# Mutating a helical minibinder against a Roadblock/LAMTOR2 domain-containing protein

The target is a Roadblock/LAMTOR2 domain-containing protein, or possibly one domain of it. All structures and changes in binding described here come from computation, not measurement.

Target sequence: MIQSILVCDSQGYPFYSKTMDPKLGELDPTIFSGLISAIGLIGKQLFKEDIAKISYGEAYEIVIITKELFGDDKLIYFVFIIEGDVDLKLMKQISTNIFIETKHVLKDPSAAKIDIKTKLDKLLSNLG

Starting design: SRAEIRRELRRAISEFWRLIREFLRVMRENGNSDEGRDEQEELLARIHYLAREIIRLAKELEA

The starting design lays two helices across a largely hydrophobic surface. From its first helix, F16, I20 and F23 meet a helical stretch of the target between I31 and I42, while binder W17, L24 and R28 reach the target's strand residues I54, Y56, Y60 and I62. The second helix follows the target from I31 to Q45, with binder H48 making a hydrogen bond to the backbone of target G34. Each candidate is made from, and compared with, the parent sequence, meaning the best design so far.

1. I47W puts tryptophan in place of a second-helix isoleucine that rests on target L35. Applied to the parent sequence, it is predicted to disfavor binding strongly and is set aside. The binder can no longer be placed on the target with confidence, so new contacts are unknown. The indole may be too large for the space beside L35.

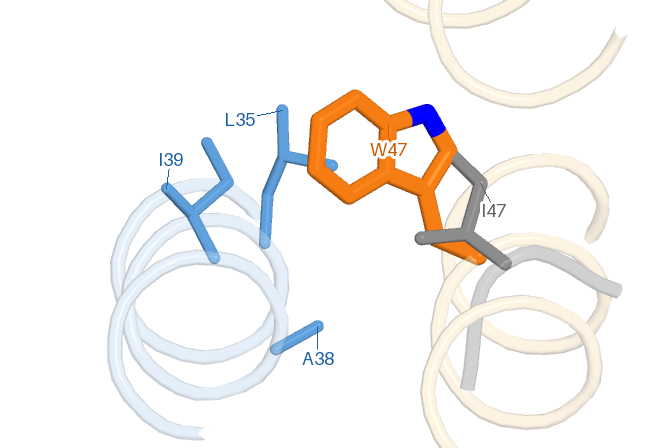
Binder mutation I47W beside target L35, A38 and I39, with the old side chain gray, the new one orange and target residues blue. The close-ups each come from a single predicted structure, whose polar contacts are dashed; the text goes by what most predictions agree on, which may be fewer bonds.

2. K59S shortens a lysine near the end of the second helix that only grazes target Q45. The variant is predicted to bind about as well as the parent sequence and is not kept. Serine makes no consistent target contact. Binder F23 loses target F32 and binder R28 loses target Y60, apparently at little cost. The lysine probably contributes little.

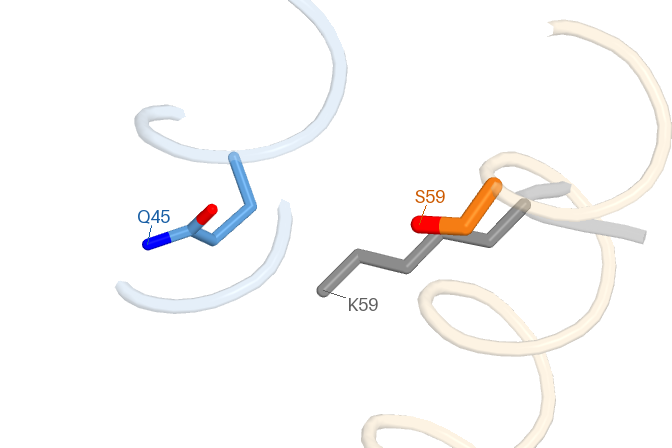
Binder mutation K59S beside target Q45.

3. R37T replaces an arginine early in the second helix that lies against target I31. Swapped into the parent sequence, it severely impairs predicted binding and is discarded. No reliable bound arrangement emerges. Threonine may be too short to cover I31, and it also removes a positive charge and suits a helix less well.

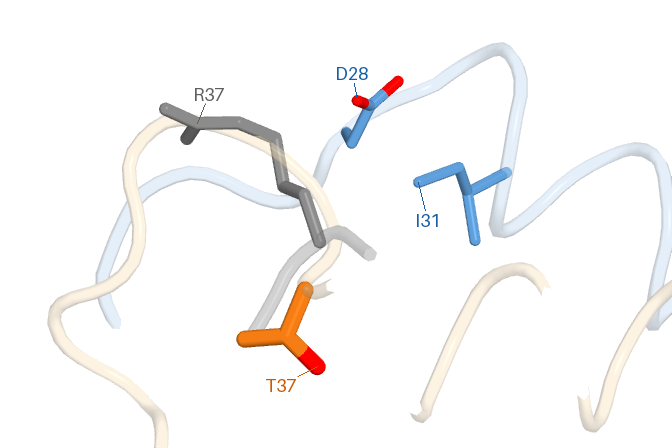
Binder mutation R37T beside target D28 and I31.

4. I47Y exchanges the isoleucine on target L35 for tyrosine. With it included, the binder is expected to fall far behind the parent sequence, so isoleucine stays. The modelled complex is too uncertain to assign contacts. Together with the tryptophan result, this suggests that the site has no room for a large aromatic ring.

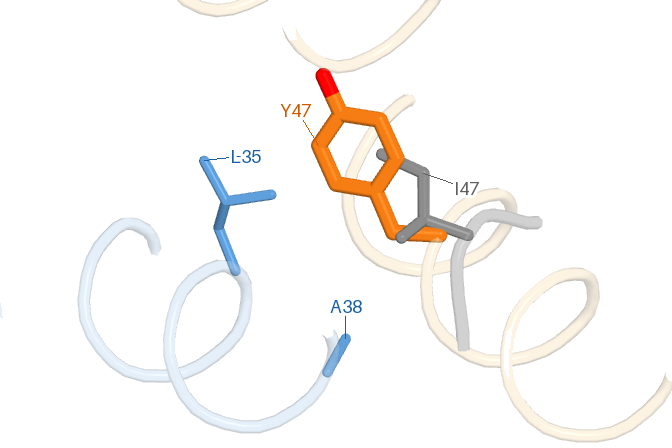
Binder mutation I47Y beside target L35 and A38.

5. R28F changes a first-helix arginine that touches target Y56 and Y60. Introducing it raises predicted binding, and it joins the parent sequence. Phenylalanine keeps both tyrosines and adds target L24 and I81, although binder F23 loses target F32. A nonpolar ring probably fills this aromatic and aliphatic patch better than a flexible, charged chain.

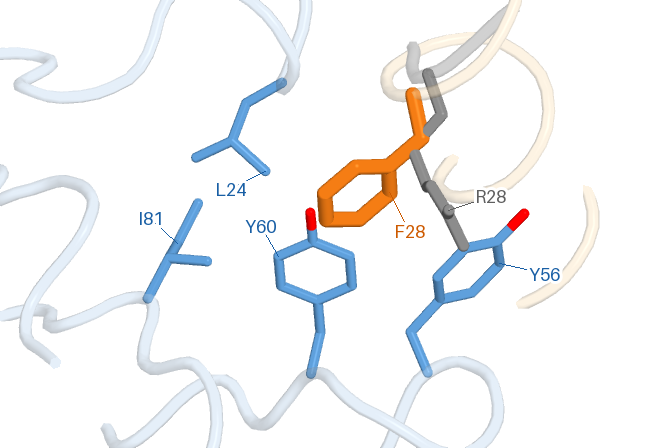
Binder mutation R28F among target L24, Y56, Y60 and I81.

6. K59T replaces a lysine that has no stable target contact in the current parent sequence. When it is introduced, the computed strength of the complex is essentially unchanged, and lysine is retained. Threonine also finds no steady partner, as might be expected at the edge of the interface.

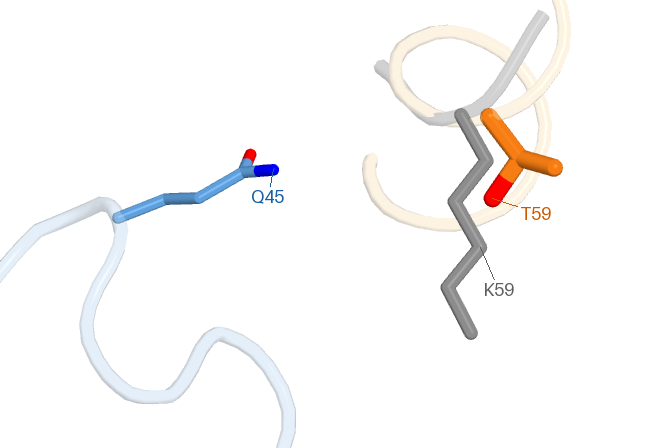
Binder mutation K59T beside target Q45.

7. N32K and L44H come together. Binder N32, in the connecting loop, touches target G25 and E26 and hydrogen-bonds to the E26 backbone; binder L44, in the second helix, covers target I31, G34 and L35. Applied to the parent sequence, the pair strongly disfavors predicted binding and is dropped. Lysine keeps only G25, histidine loses L35, and binder R37 and Q40 both lose target I31. The missing hydrogen bond and a polar ring on a nonpolar surface are plausible costs, but their shares cannot be separated.

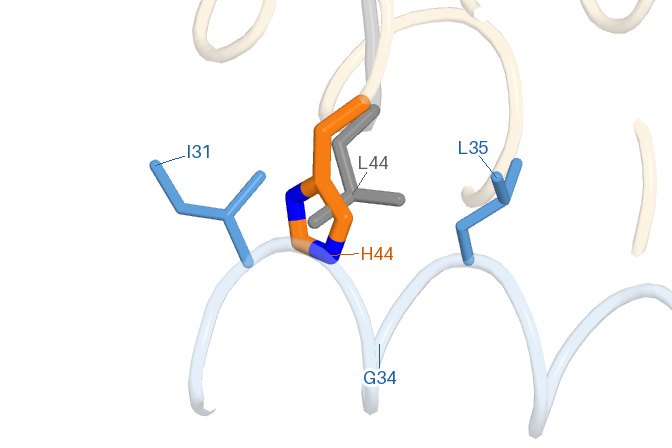
Binder mutation L44H beside target I31, G34 and L35.

8. F28I substitutes isoleucine for the ring that contacts target L24, Y56, Y60 and I81. This variant is predicted to bind less well, so phenylalanine stays. Isoleucine reaches only Y56, and binder Q40 loses target I31. Hydrophobicity alone seems insufficient here without the ring's length and breadth.

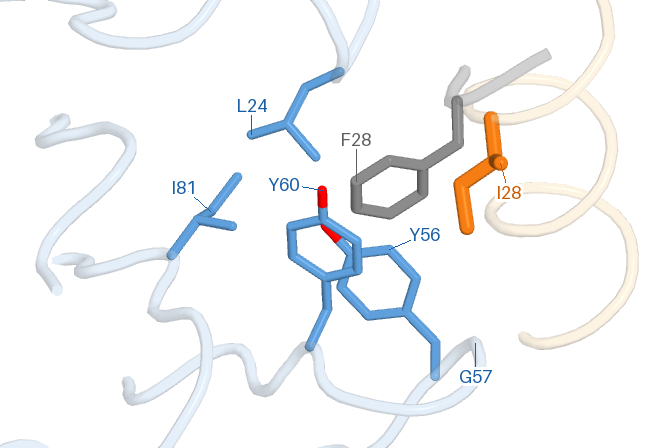
Binder mutation F28I among target L24, Y56, G57, Y60 and I81.

9. I20V and R37K alter a first-helix isoleucine now touching target I39 and the arginine on target I31. Swapped into the parent sequence, they boost predicted binding, and both are carried forward. Valine sits against target L35, lysine keeps I31, and binder F16 gains target A38. The smaller valine may let the first helix settle, while lysine preserves the long chain and charge that threonine lacks. Neither mutation can be credited alone.

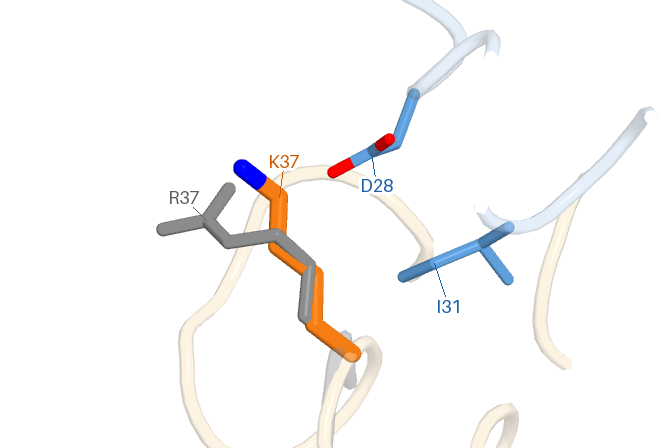
Binder mutation R37K beside target D28 and I31.

10. I55V trims one carbon from a second-helix residue lying on target L41 and Q45. With it included, the binder is expected to outbind the parent sequence, and the mutation is adopted. Valine holds both contacts, and binder A58 now meets target Q45. The shorter side chain may allow this end of the helix to lie closer.

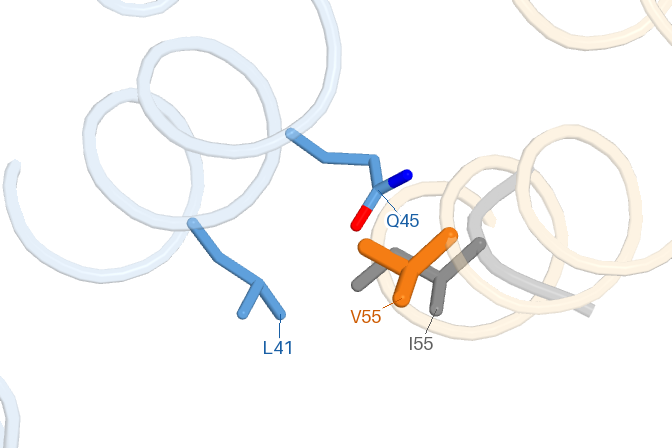
Binder mutation I55V beside target L41 and Q45.

11. I47Y and I54L replace two second-helix isoleucines, the first on target L35 and the second on target I42 and L46. Introducing them sharply lowers predicted binding, and neither is kept. The binder's placement is too uncertain for contacts to be read. I47Y alone has a similar effect in an earlier parent sequence and could account for the loss, leaving the effect of I54L unknown.

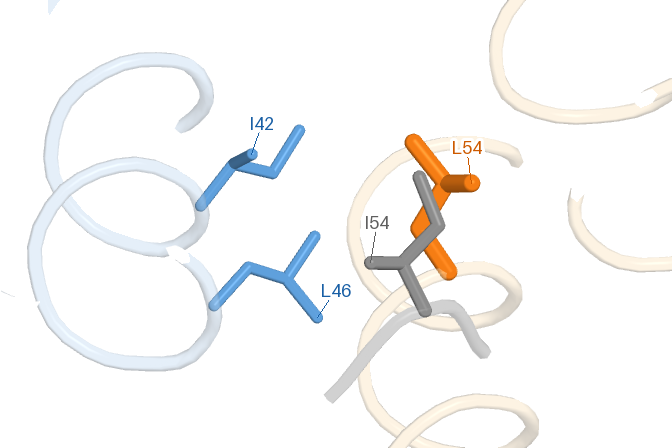
Binder mutation I54L beside target I42 and L46.

12. K59R changes the lysine near the binder's end, which now rests on target Q45. When it is introduced, the modelled complex is about as tight as before, and the parent sequence stands. Arginine only brushes Q45. The similar results for serine and threonine suggest that neither charge nor length matters much here.

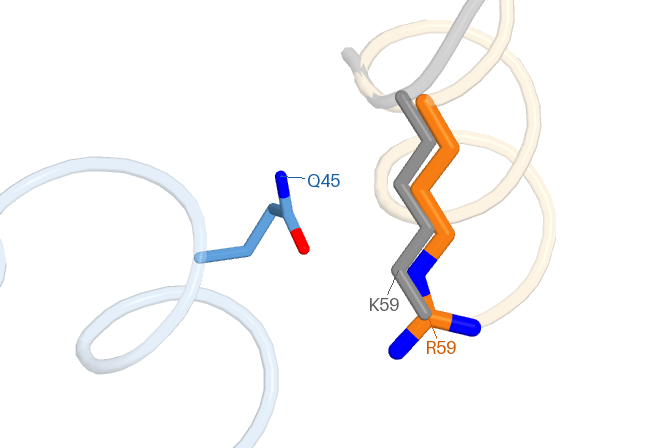
Binder mutation K59R beside target Q45.

13. F28A removes the ring lying among target L24, Y56, Y60 and I81. Applied to the parent sequence, it disfavors predicted binding and is rejected. Alanine scarcely reaches Y56, and binder N32 loses target G25. As with isoleucine, the likely cause is a hydrophobic patch left mostly uncovered.

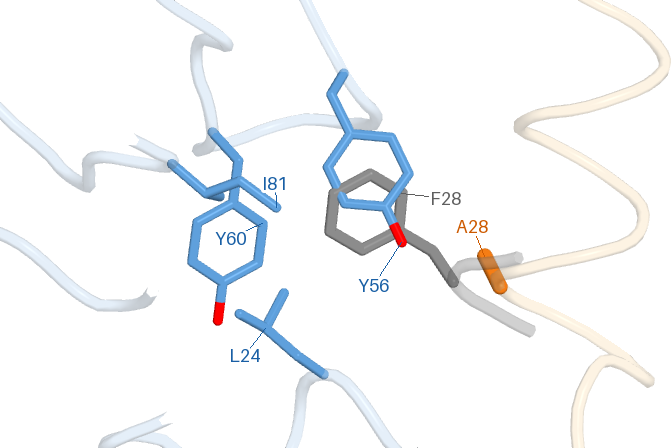
Binder mutation F28A among target L24, Y56, Y60 and I81.

14. L44M replaces the leucine that now contacts target G34 and L35. The variant is predicted to bind more weakly, so leucine remains. Methionine keeps both contacts and adds target I31; binder V20 gains target I39, while binder N32 loses target G25. These contacts do not readily explain the decline. One possibility is that the more flexible methionine costs more to hold in place.

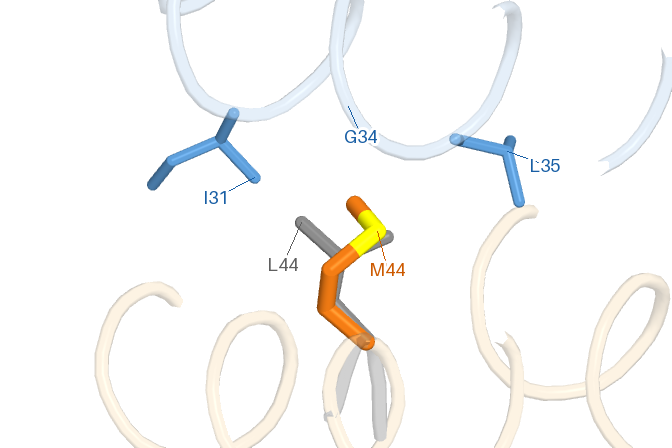
Binder mutation L44M beside target I31, G34 and L35.

15. A58H enlarges a second-helix alanine that touches target Q45. Swapped into the parent sequence, it leaves predicted binding much the same and is not adopted. Histidine meets target L46 instead. Binder A51 gains target I42, while binder I13 and W17 lose target L46 and I42, respectively. The gains and losses may roughly cancel.

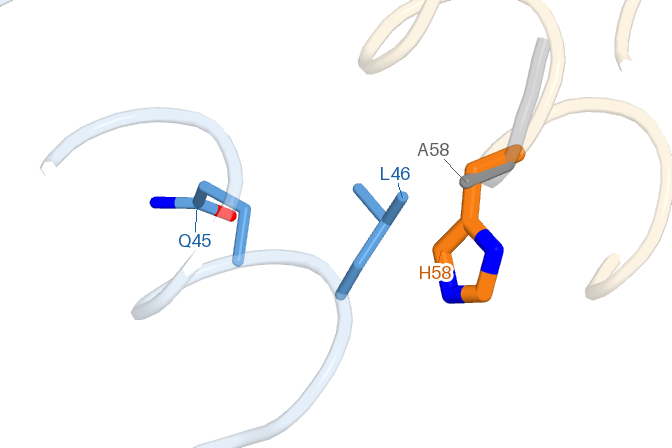
Binder mutation A58H beside target Q45 and L46.

16. L44V and A51S change the leucine on target G34 and L35 and a second-helix alanine in marginal contact with target A38, L41 and I42. With both included, the binder is expected to underperform the parent sequence, which is retained. Valine keeps the leucine's partners, and serine lies against A38 and I42. Binder F23 gains target F32, but binder F28 loses target I81 and binder Q40 loses target I31. Valine's shorter reach or a hydroxyl in nonpolar surroundings could be responsible; this candidate cannot distinguish them.

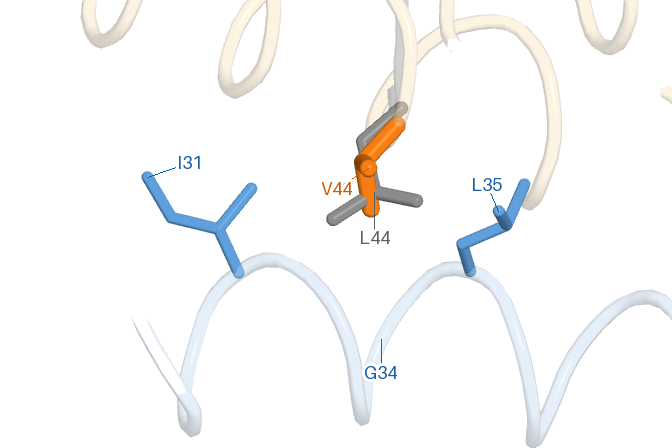
Binder mutation L44V beside target I31, G34 and L35.

The best design overall is candidate 10, which carries I20V, R28F, R37K and I55V. It is predicted to bind far better than the starting design, and its interface is modelled with confidence.

Final design: SRAEIRRELRRAISEFWRLVREFLRVMFENGNSDEGKDEQEELLARIHYLAREIVRLAKELEA

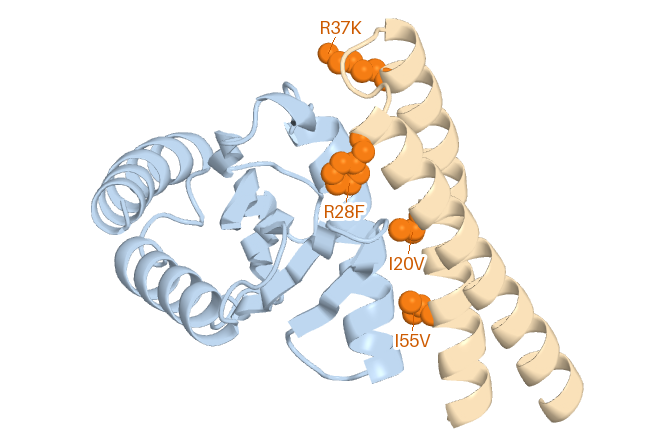
The final complex, with the target pale blue, the binder pale orange and side chains that differ from the start as orange spheres.

The predictions favor a binder that covers two neighboring hydrophobic surfaces with side chains of matching size. On the target's strands, binder W17, L24 and F28 supply the nonpolar contacts. Position 28 favors an aromatic ring broad enough to span target L24, Y56, Y60 and I81, over arginine, isoleucine or alanine.

Along the target's helical face, binder F16 and F23 accompany a set of aliphatic residues. The predictions favor leucine at binder position 44, isoleucine at 47 and valine at 55, with valine at 20 and lysine at 37 supported as a pair. Position 37 appears to need a long, positively charged side chain. The hydrogen bonds from binder N32 to target E26, and from binder H48 to target G34 and S37, seem worth preserving, although no candidate isolates them. Binder position 59 tolerates every substitution tried, and 58 accepts histidine without gain. The predictions argue against large aromatics at 47, threonine at 37, smaller side chains at 28 and methionine at 44, and, less certainly, against histidine or valine at 44.